User: The target is a bacteriocin immunity protein from Lactococcus sp. S-13.

Target sequence: MKEEFSMGIFSPSAANFNVGETALLEQLINLILNPETTKDERAALTTAKKALEQKTSVAKVVNDLLNELMLAAVGLKMSPEMKSFYSKLYNNRSALKALETGAAGSTLLFSLFG

Starting antibody Fv, numbered sequentially along each chain: VH: EVQLVQSGGGLVKPGGSLRLSCAASGITFLPLSMSWVRQAPGKGLEWVSVITLSGVINYADSVKGRFTISRDNSKNTLYLQMNSLRAEDTAVYYCARRYYDSSSDSQSWYWGQGTLVTVSS VL: DIQMTQSPSSLSASVGDRVTITCRASQSIFSYLNWYQQKPGKAPKLLIYAASRLQSGVPSRFSGSGSETEFTLTISSLHPDDFATYYCQQYDSYSPYTFGQGTKVEIK

The two are predicted to dock like this:
């Protein structure tokens, strides 16, 4: 079930996100807060979270995050949660990198991370 | 400090309805999830329902189809609509909220004071 | 649903004792686990979140460890204020939240 967020109760960092962007932000936060996330992974996730909060396009956020995580993931020592997250981004990278606007992007993001 | 104030409990006959409310005040952090949790007299905690930041909703099997969680973000208030109430729904109901503080990359979990719901003939 | 099983269901201990409570999940919940303390007539109080992170204001004698399916809450030296019931609770994003059945810590 989709739900639009009201600006009245959220911090400025979450204002005006659609439900798909909100789902991605929620996953980034969960991974940042996870003690099994490595220092290099956490740095990449934090950069992505801040970029998303500053309204950088999802396409750019995903592209940059995949590049950062590939470098940090050499040797494939990701936690199971990070592997699941990375796999979702990687397997859908063409569609995510092509996102410009709107409902189709929100639907994909929500289906992956909601 | 964040305060969660609950209202809406009471005595109701089987088959009746009640709506519980939980209003938040204080520091406004990002609400990662909002939940209802109940505790029958002398028993353990039982999760009832959750709504996440992105709007994903889940219920315990024992209440599916009878209870509805919702929120009003403009009023910073969480609701539980309880229909077709049964004796086994008698419990203290708590709202519990998970917040994220972006300034420190930390989380906090806050609980309301609890609201007694008694379902009895 | 993810089942959370606590062990033991109750224990008796003296002030100063080391207390260990375990919680097992029926499937991996990564590190998405909380530990709560509850005293009669009160709302639960969060002690540990994310399996091992101490909540602000909670004494350092409380600690949590574990990941995936097995988790432990440890009280290194029991204080009189620590006699209470303790609950684990998972909050994995792919499943409904659930609680363990509780562990009552009683004075010996």
């Amino acid at each position: 079930m989709k739900e639009e967020f009201s600006m009245g109760i959220f911090s400025p960092s979450a204002a005006n996100f659609n439900v798909g962007e909100t789902a991605l932000l929620e996953q980034l936060i969960n991974l940042i807060l996870n003690p099994e996330t490595t220092k290099d992974e956490r740095a990449a996730l934090t950069t992505a979270k801040k970029a998303l909060e500053q309204k950088t396009s999802v396409a750019k956020v995903v592209n940059d995050l995949l590049n950062e995580l590939m470098l940090a993931a050499v040797g494939l020592k990701m936690s199971p949660e990070m592997k699941s997250f990375y796999s979702k981004l990687y397997n859908n990278r063409s569609a995510l990198k092509a996102l410009e606007t709107g409902a189709a992007g929100s639907t994909l993001l929500f289906s992956l991370f909601g | 400090e964040v305060q969660l104030v609950q209202s809406g409990g009471g005595l109701v006959k089987p088959g009746g309805s009640l709506r519980l409310s939980c209003a938040a005040s204080g520091i406004t952090f990002l609400p990662l999830s909002m939940s209802w949790v109940r505790q029958a007299p002398g028993k353990g905690l039982e999760w009832v329902s959750v709504i996440t930041l992105s709007g994903v909703i889940n219920y315990a099997d024992s209440v599916k189809g009878r209870f509805t969680i919702s929120r009003d973000n403009s009023k910073n208030t969480l609701y539980l609509q309880m229909n077709s109430l049964r004796a086994e729904d008698t419990a203290v109901y708590y709202c519990a909220r998970r917040y994220y503080d972006s300034s420190s990359d930390s989380q906090s979990w806050y609980w309301g004071q609890g609201t007694l719901v008694t379902v009895s003939s | 649903d993810i089942q959370m099983t606590q062990s033991p269901s109750s224990l008796s201990a003296s002030v100063g004792d080391r207390v260990t409570i375990t919680c097992r999940a029926s499937q991996s919940i990564f590190s998405y686990l909380n530990w709560y303390q509850q005293k009669p007539g009160k709302a639960p109080k969060l002690l540990i979140y994310a399996a091992s992170r101490l909540q602000s204001g909670v004494p350092s004698r409380f600690s949590g460890s574990g990941s995936e399916t097995e988790f432990t809450l440890t009280i290194s030296s029991l204080h009189p204020d620590d006699f209470a019931t303790y609950y684990c609770q998972q909050y994995d994003s792919y499943s409904p939240y659930t609680f363990g059945q509780g562990t009552k810590v009683e004075i010996k």

Reply: Every structure and outcome here is computed, so any statement about binding reflects a prediction rather than a measurement.

User: Heavy Leu32 in CDR-H1 rests against the target's Ile29. What does Leu32Asn do?

Reply: It comes out far behind the starting design in the prediction, with no reliable binding pose. A polar amide is probably a poor partner for isoleucine's hydrocarbon side chain. The starting design remains the template.

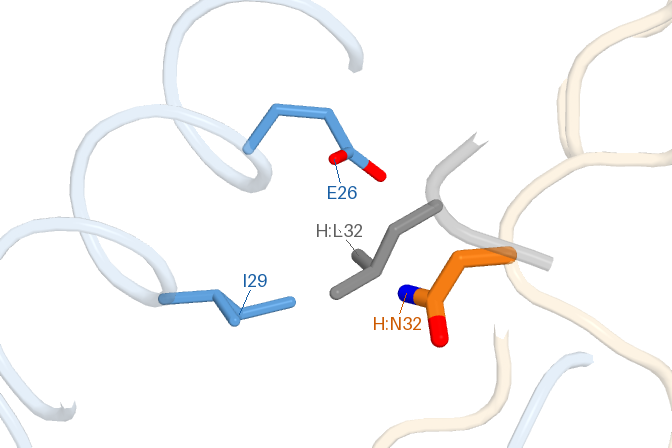
Heavy Leu32Asn near target Glu26 and Ile29, with the old side chain gray, the new one orange and target residues blue. Here and below, any dashes link polar atoms that lie close in one sampled model; the description keeps to bonds found in a majority of the models.

User: What about heavy Gln107Glu in CDR-H3, where the glutamine lies against target Leu33?

Reply: This design comes out ahead in the prediction and becomes the template. Glutamate keeps the Leu33 contact, and light Tyr32 gains a hydrogen bond to the backbone of target Asn30. That bond may help, though the contacts show no direct role for the new charge.

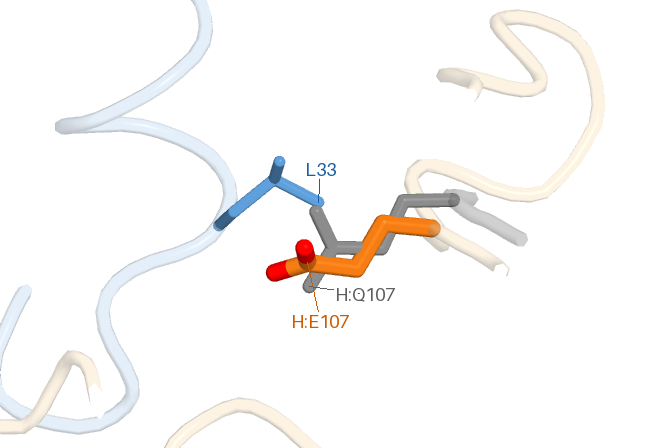
Heavy Gln107Glu beside target Leu33.

User: Light Phe30 in CDR-L1 packs against target Pro80 and Glu81, while light Arg53 in CDR-L2 grazes Leu33. How does Phe30Asp/Arg53Gly fare?

Reply: The prediction puts it far behind the template and cannot place it with confidence. Aspartate would replace an aromatic surface with a negative charge near Glu81, and glycine may loosen its loop. Either mutation could be responsible.

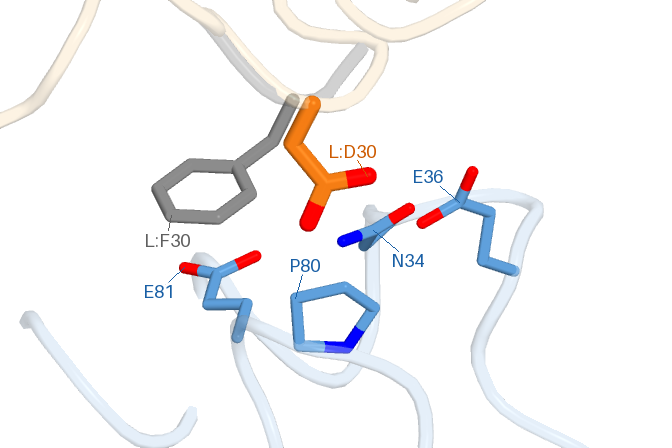
Light Phe30Asp, laid onto the template's pose, near target Pro80 and Glu81.

User: In the template, heavy Leu30 in CDR-H1 touches target Phe5 and Met7, and heavy Tyr100 in CDR-H3 touches Ile29 and Leu33. What happens with Leu30Val/Tyr100Val?

Reply: The pair comes out far behind, and no dependable pose emerges. Valine is hydrophobic but may be too short to reach these patches. Neither position can be blamed individually.

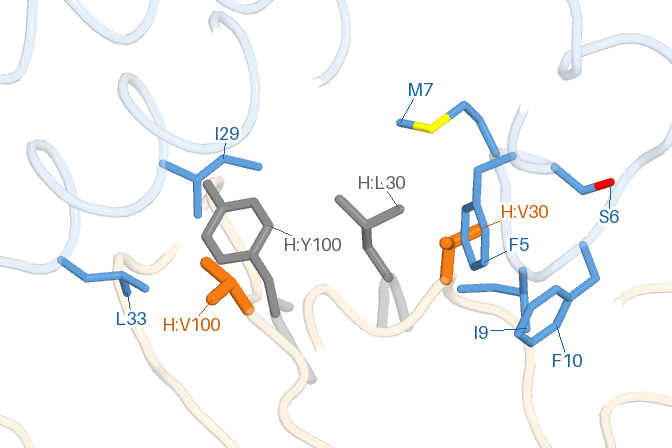
Heavy Leu30Val/Tyr100Val, laid onto the template's pose, near target Phe5, Met7, Ile29 and Leu33.

User: Heavy Ser54 in CDR-H2 sits against target Thr22 and Ala23 and hydrogen-bonds to Glu26 through both backbone and side chain. And Ser54Ile?

Reply: It falls far behind in the prediction, and its placement is uncertain. Isoleucine has no hydroxyl to offer Glu26, and its branched bulk probably crowds this close approach to the helix.

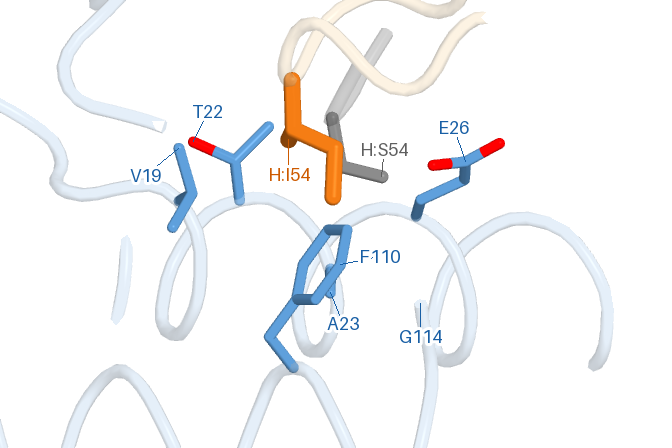
Heavy Ser54Ile, laid onto the template's pose, near target Thr22, Ala23 and Glu26.

User: Back at heavy Leu30, which contacts target Phe5 and Met7, what does Leu30Met give?

Reply: It comes out about level, so the template stays. Methionine settles against target Phe10 and Ile29 instead. A flexible hydrophobic side chain seems able to trade one nonpolar patch for another.

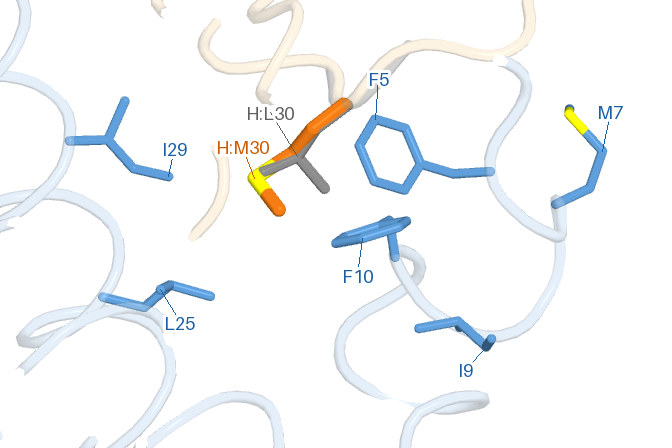
Heavy Leu30Met near target Phe5, Met7, Phe10 and Ile29.

User: How about heavy Tyr100Trp, at the ring that meets target Ile29 and Leu33?

Reply: Tryptophan comes out behind in the prediction. It keeps both contacts and also packs against Lys49, but heavy Asp105 loses touch with target Ile32. The larger ring may nudge the rest of CDR-H3 out of place.

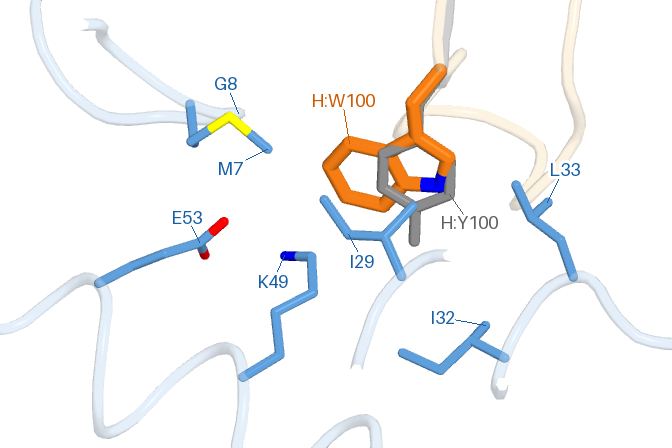
Heavy Tyr100Trp among target Ile29, Ile32, Leu33 and Lys49.

User: The template's heavy Glu107 leans on target Leu33. What does Glu107Asp do?

Reply: The prediction leaves it far behind. Aspartate only brushes Leu33, and light Ser31 loses its contact with target Pro35. The charge is unchanged, so length probably matters: glutamine and glutamate both have an extra methylene with which to reach the leucine.

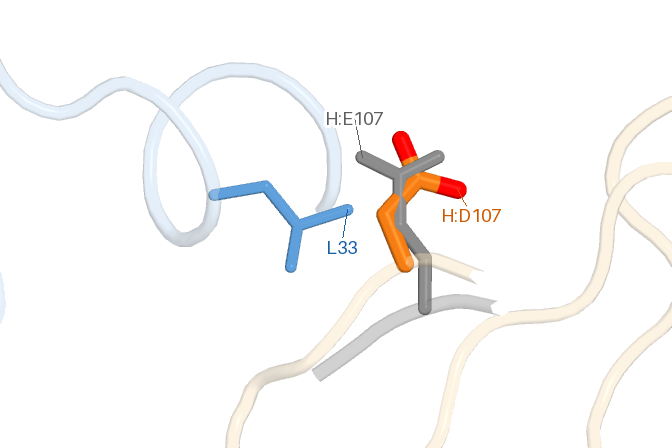
Heavy Glu107Asp beside target Leu33.

User: Heavy Pro31 in CDR-H1 nestles against target Phe5 and Phe10. What comes of Pro31Arg?

Reply: Arginine puts the design far behind, without a trustworthy predicted pose. A long, charged side chain may be hard to accommodate beside this largely nonpolar stretch of the target.

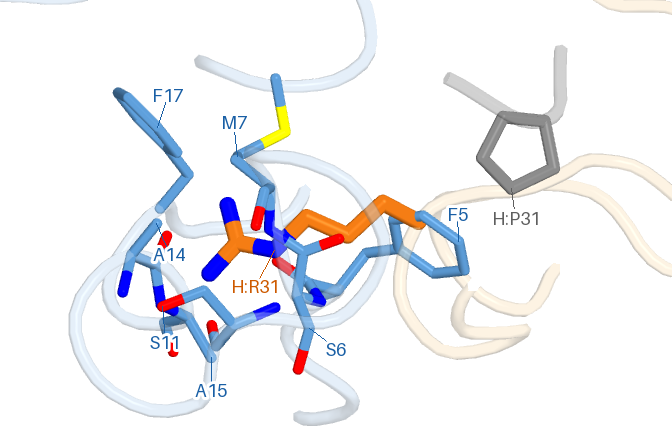
Heavy Pro31Arg, laid onto the template's pose, near target Phe5, Met7 and Phe17.

User: Heavy Ser106 in CDR-H3 skims target Leu33, and light Ser31 in CDR-L1 touches Pro35. What about heavy Ser106Leu/light Ser31Asp?

Reply: Together they come out far behind, and the prediction finds no convincing arrangement. Leucine might crowd the loop, or aspartate might be repelled by target Glu36. This design cannot separate the two effects.

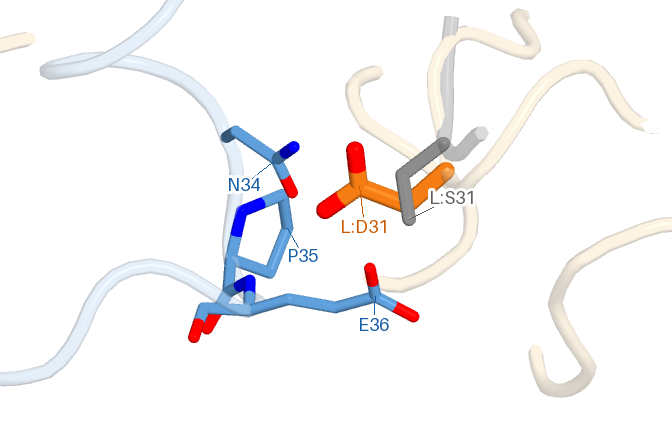
Light Ser31Asp, laid onto the template's pose, near target Asn34, Pro35 and Glu36.

User: Light Ala50 in CDR-L2 also contacts target Pro35. How does Ala50Arg do?

Reply: It lands far behind the template in the prediction, with no pose that can be trusted. Where a methyl group fits against the proline ring, there is probably little room for arginine.

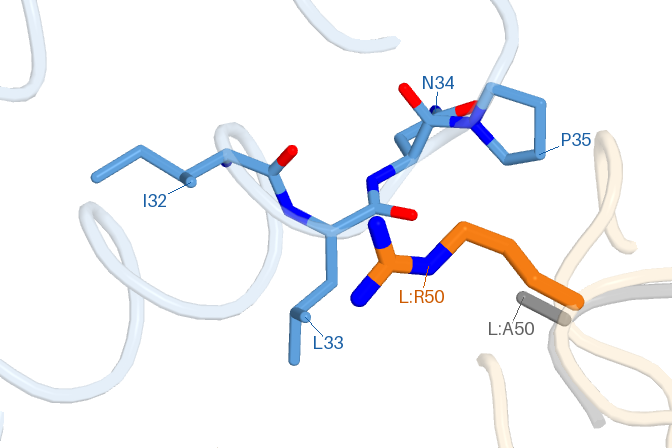
Light Ala50Arg, laid onto the template's pose, near target Leu33, Asn34 and Pro35.

User: What about heavy Ser54Gly, at the serine that meets target Thr22, Ala23 and Glu26?

Reply: Glycine comes out behind, though by less than isoleucine. The backbone hydrogen bond to Glu26 survives, but the side-chain bond and the packing against Thr22 and Ala23 disappear. Both results suggest that the site suits a small residue with a hydroxyl.

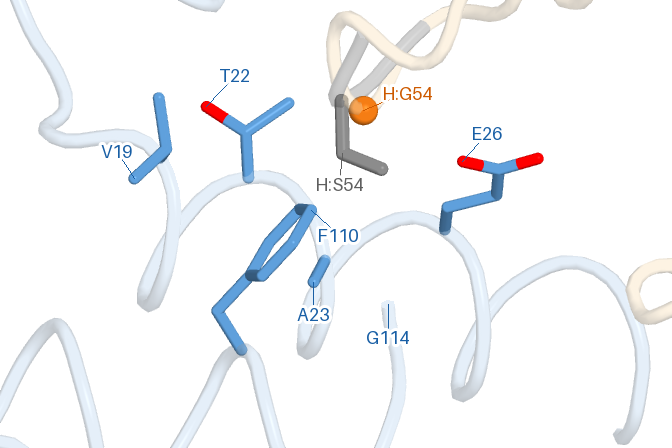
Heavy Ser54Gly near target Thr22, Ala23 and Glu26.

User: Heavy Pro31 touches target Phe5 and Phe10, while light Pro96 in CDR-L3 has no consistent target contact. What happens with heavy Pro31Val/light Pro96Leu?

Reply: The pair comes out ahead in the prediction and becomes the template. Neither new residue holds a stable contact with the target, so contacts do not explain the gain. Replacing prolines may let the loops settle differently, but neither mutation can take the credit alone. It does suggest that arginine's trouble at heavy position 31 went beyond losing proline.

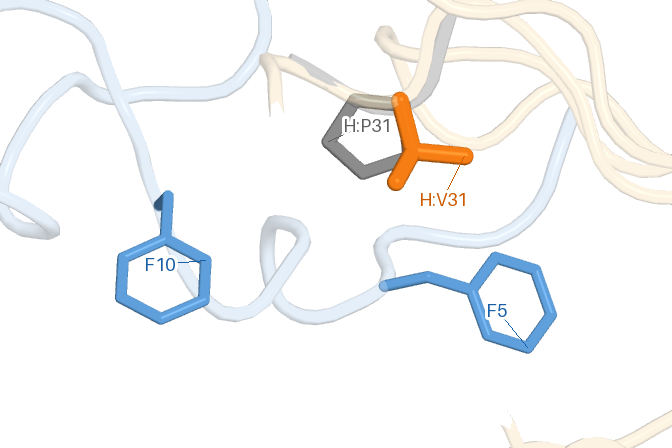
Heavy Pro31Val near target Phe5 and Phe10.

User: Heavy Met34 in CDR-H1 makes no lasting contact with the target. What does Met34Glu do?

Reply: The prediction places it ahead, making it the new template. Glutamate also stays off the target, but heavy Ser102 gains a hydrogen bond to the backbone of target Met7. Heavy Tyr100 trades a hydrogen bond to Lys49 for packing against it, and light Tyr32 loses its bond to the Asn30 backbone. The effect is presumably indirect. This position usually faces the antibody's core, so a charge here could carry a real folding cost.

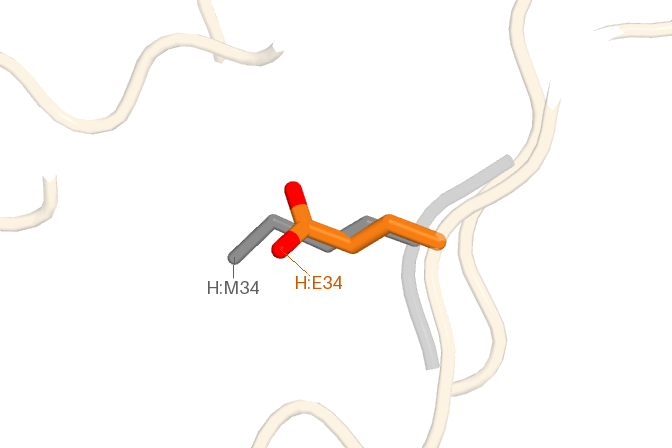
Heavy Met34Glu, with no target residue close enough to be drawn.

User: Heavy Thr52 in CDR-H2 makes only glancing contact with target Glu26. And Thr52Tyr?

Reply: It comes out roughly even, and the template is kept. Tyrosine likewise only grazes Glu26. Light Tyr94 gains packing and a hydrogen bond there, and heavy Tyr100 regains its bond to Lys49. Meanwhile, heavy Leu30 loses contact with target Phe10, heavy Ser54 loses its backbone bond to Glu26, and heavy Ser102 loses its bond to Met7. These shifts appear to cancel.

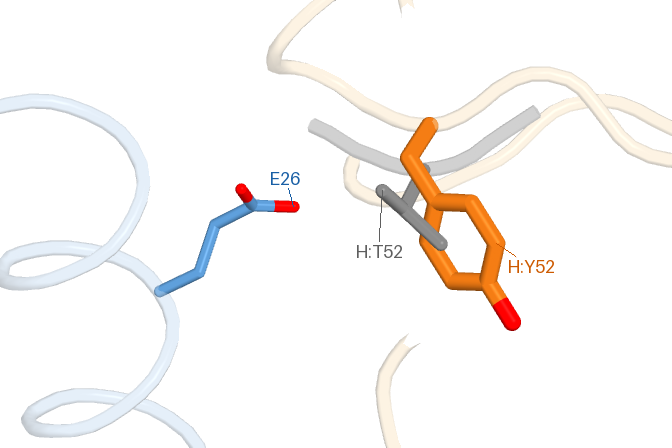
Heavy Thr52Tyr beside target Glu26.

User: Which design is best overall?

Reply: The one carrying heavy Pro31Val/Met34Glu/Gln107Glu and light Pro96Leu. It comes out far ahead of the starting design, with a confidently predicted interface.

Its sequence is: VH: EVQLVQSGGGLVKPGGSLRLSCAASGITFLVLSESWVRQAPGKGLEWVSVITLSGVINYADSVKGRFTISRDNSKNTLYLQMNSLRAEDTAVYYCARRYYDSSSDSESWYWGQGTLVTVSS VL: DIQMTQSPSSLSASVGDRVTITCRASQSIFSYLNWYQQKPGKAPKLLIYAASRLQSGVPSRFSGSGSETEFTLTISSLHPDDFATYYCQQYDSYSLYTFGQGTKVEIK

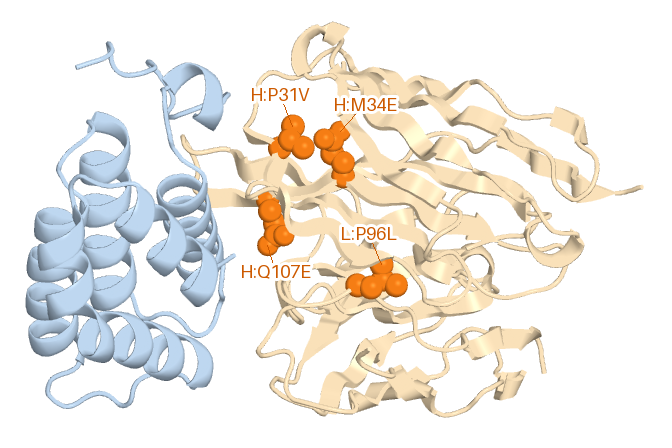
The whole final complex, with the target pale blue, the binder pale orange and side chains that differ from the start as orange spheres.

User: What does this target want from a binder?

Reply: The predictions favor well-fitted hydrophobic packing on the target helix bearing Ile29 and Leu33. That means heavy Leu32, tyrosine rather than tryptophan at heavy 100, and a side chain long enough to reach Leu33 at heavy 107, preferably glutamate. Small, polar heavy Ser54 suits target Glu26, while leucine or methionine at heavy 30 covers the nonpolar loop around Phe10. Small light Ala50 fits against target Pro35, and light Phe30 covers Pro80 and Glu81, although it was never changed alone.

Heavy Leu53, Val56 and Arg98 and light Tyr32 also contact the target, but alternatives are untested. Changes without direct contact can help, as heavy Met34Glu and the paired proline replacements suggest.

The predictions disfavor asparagine at heavy 32, aspartate at heavy 107, isoleucine or glycine at heavy 54, and arginine at heavy 31 or light 50. More tentatively, since those mutations came in pairs, they argue against aspartates near the target's Glu36 and Glu81.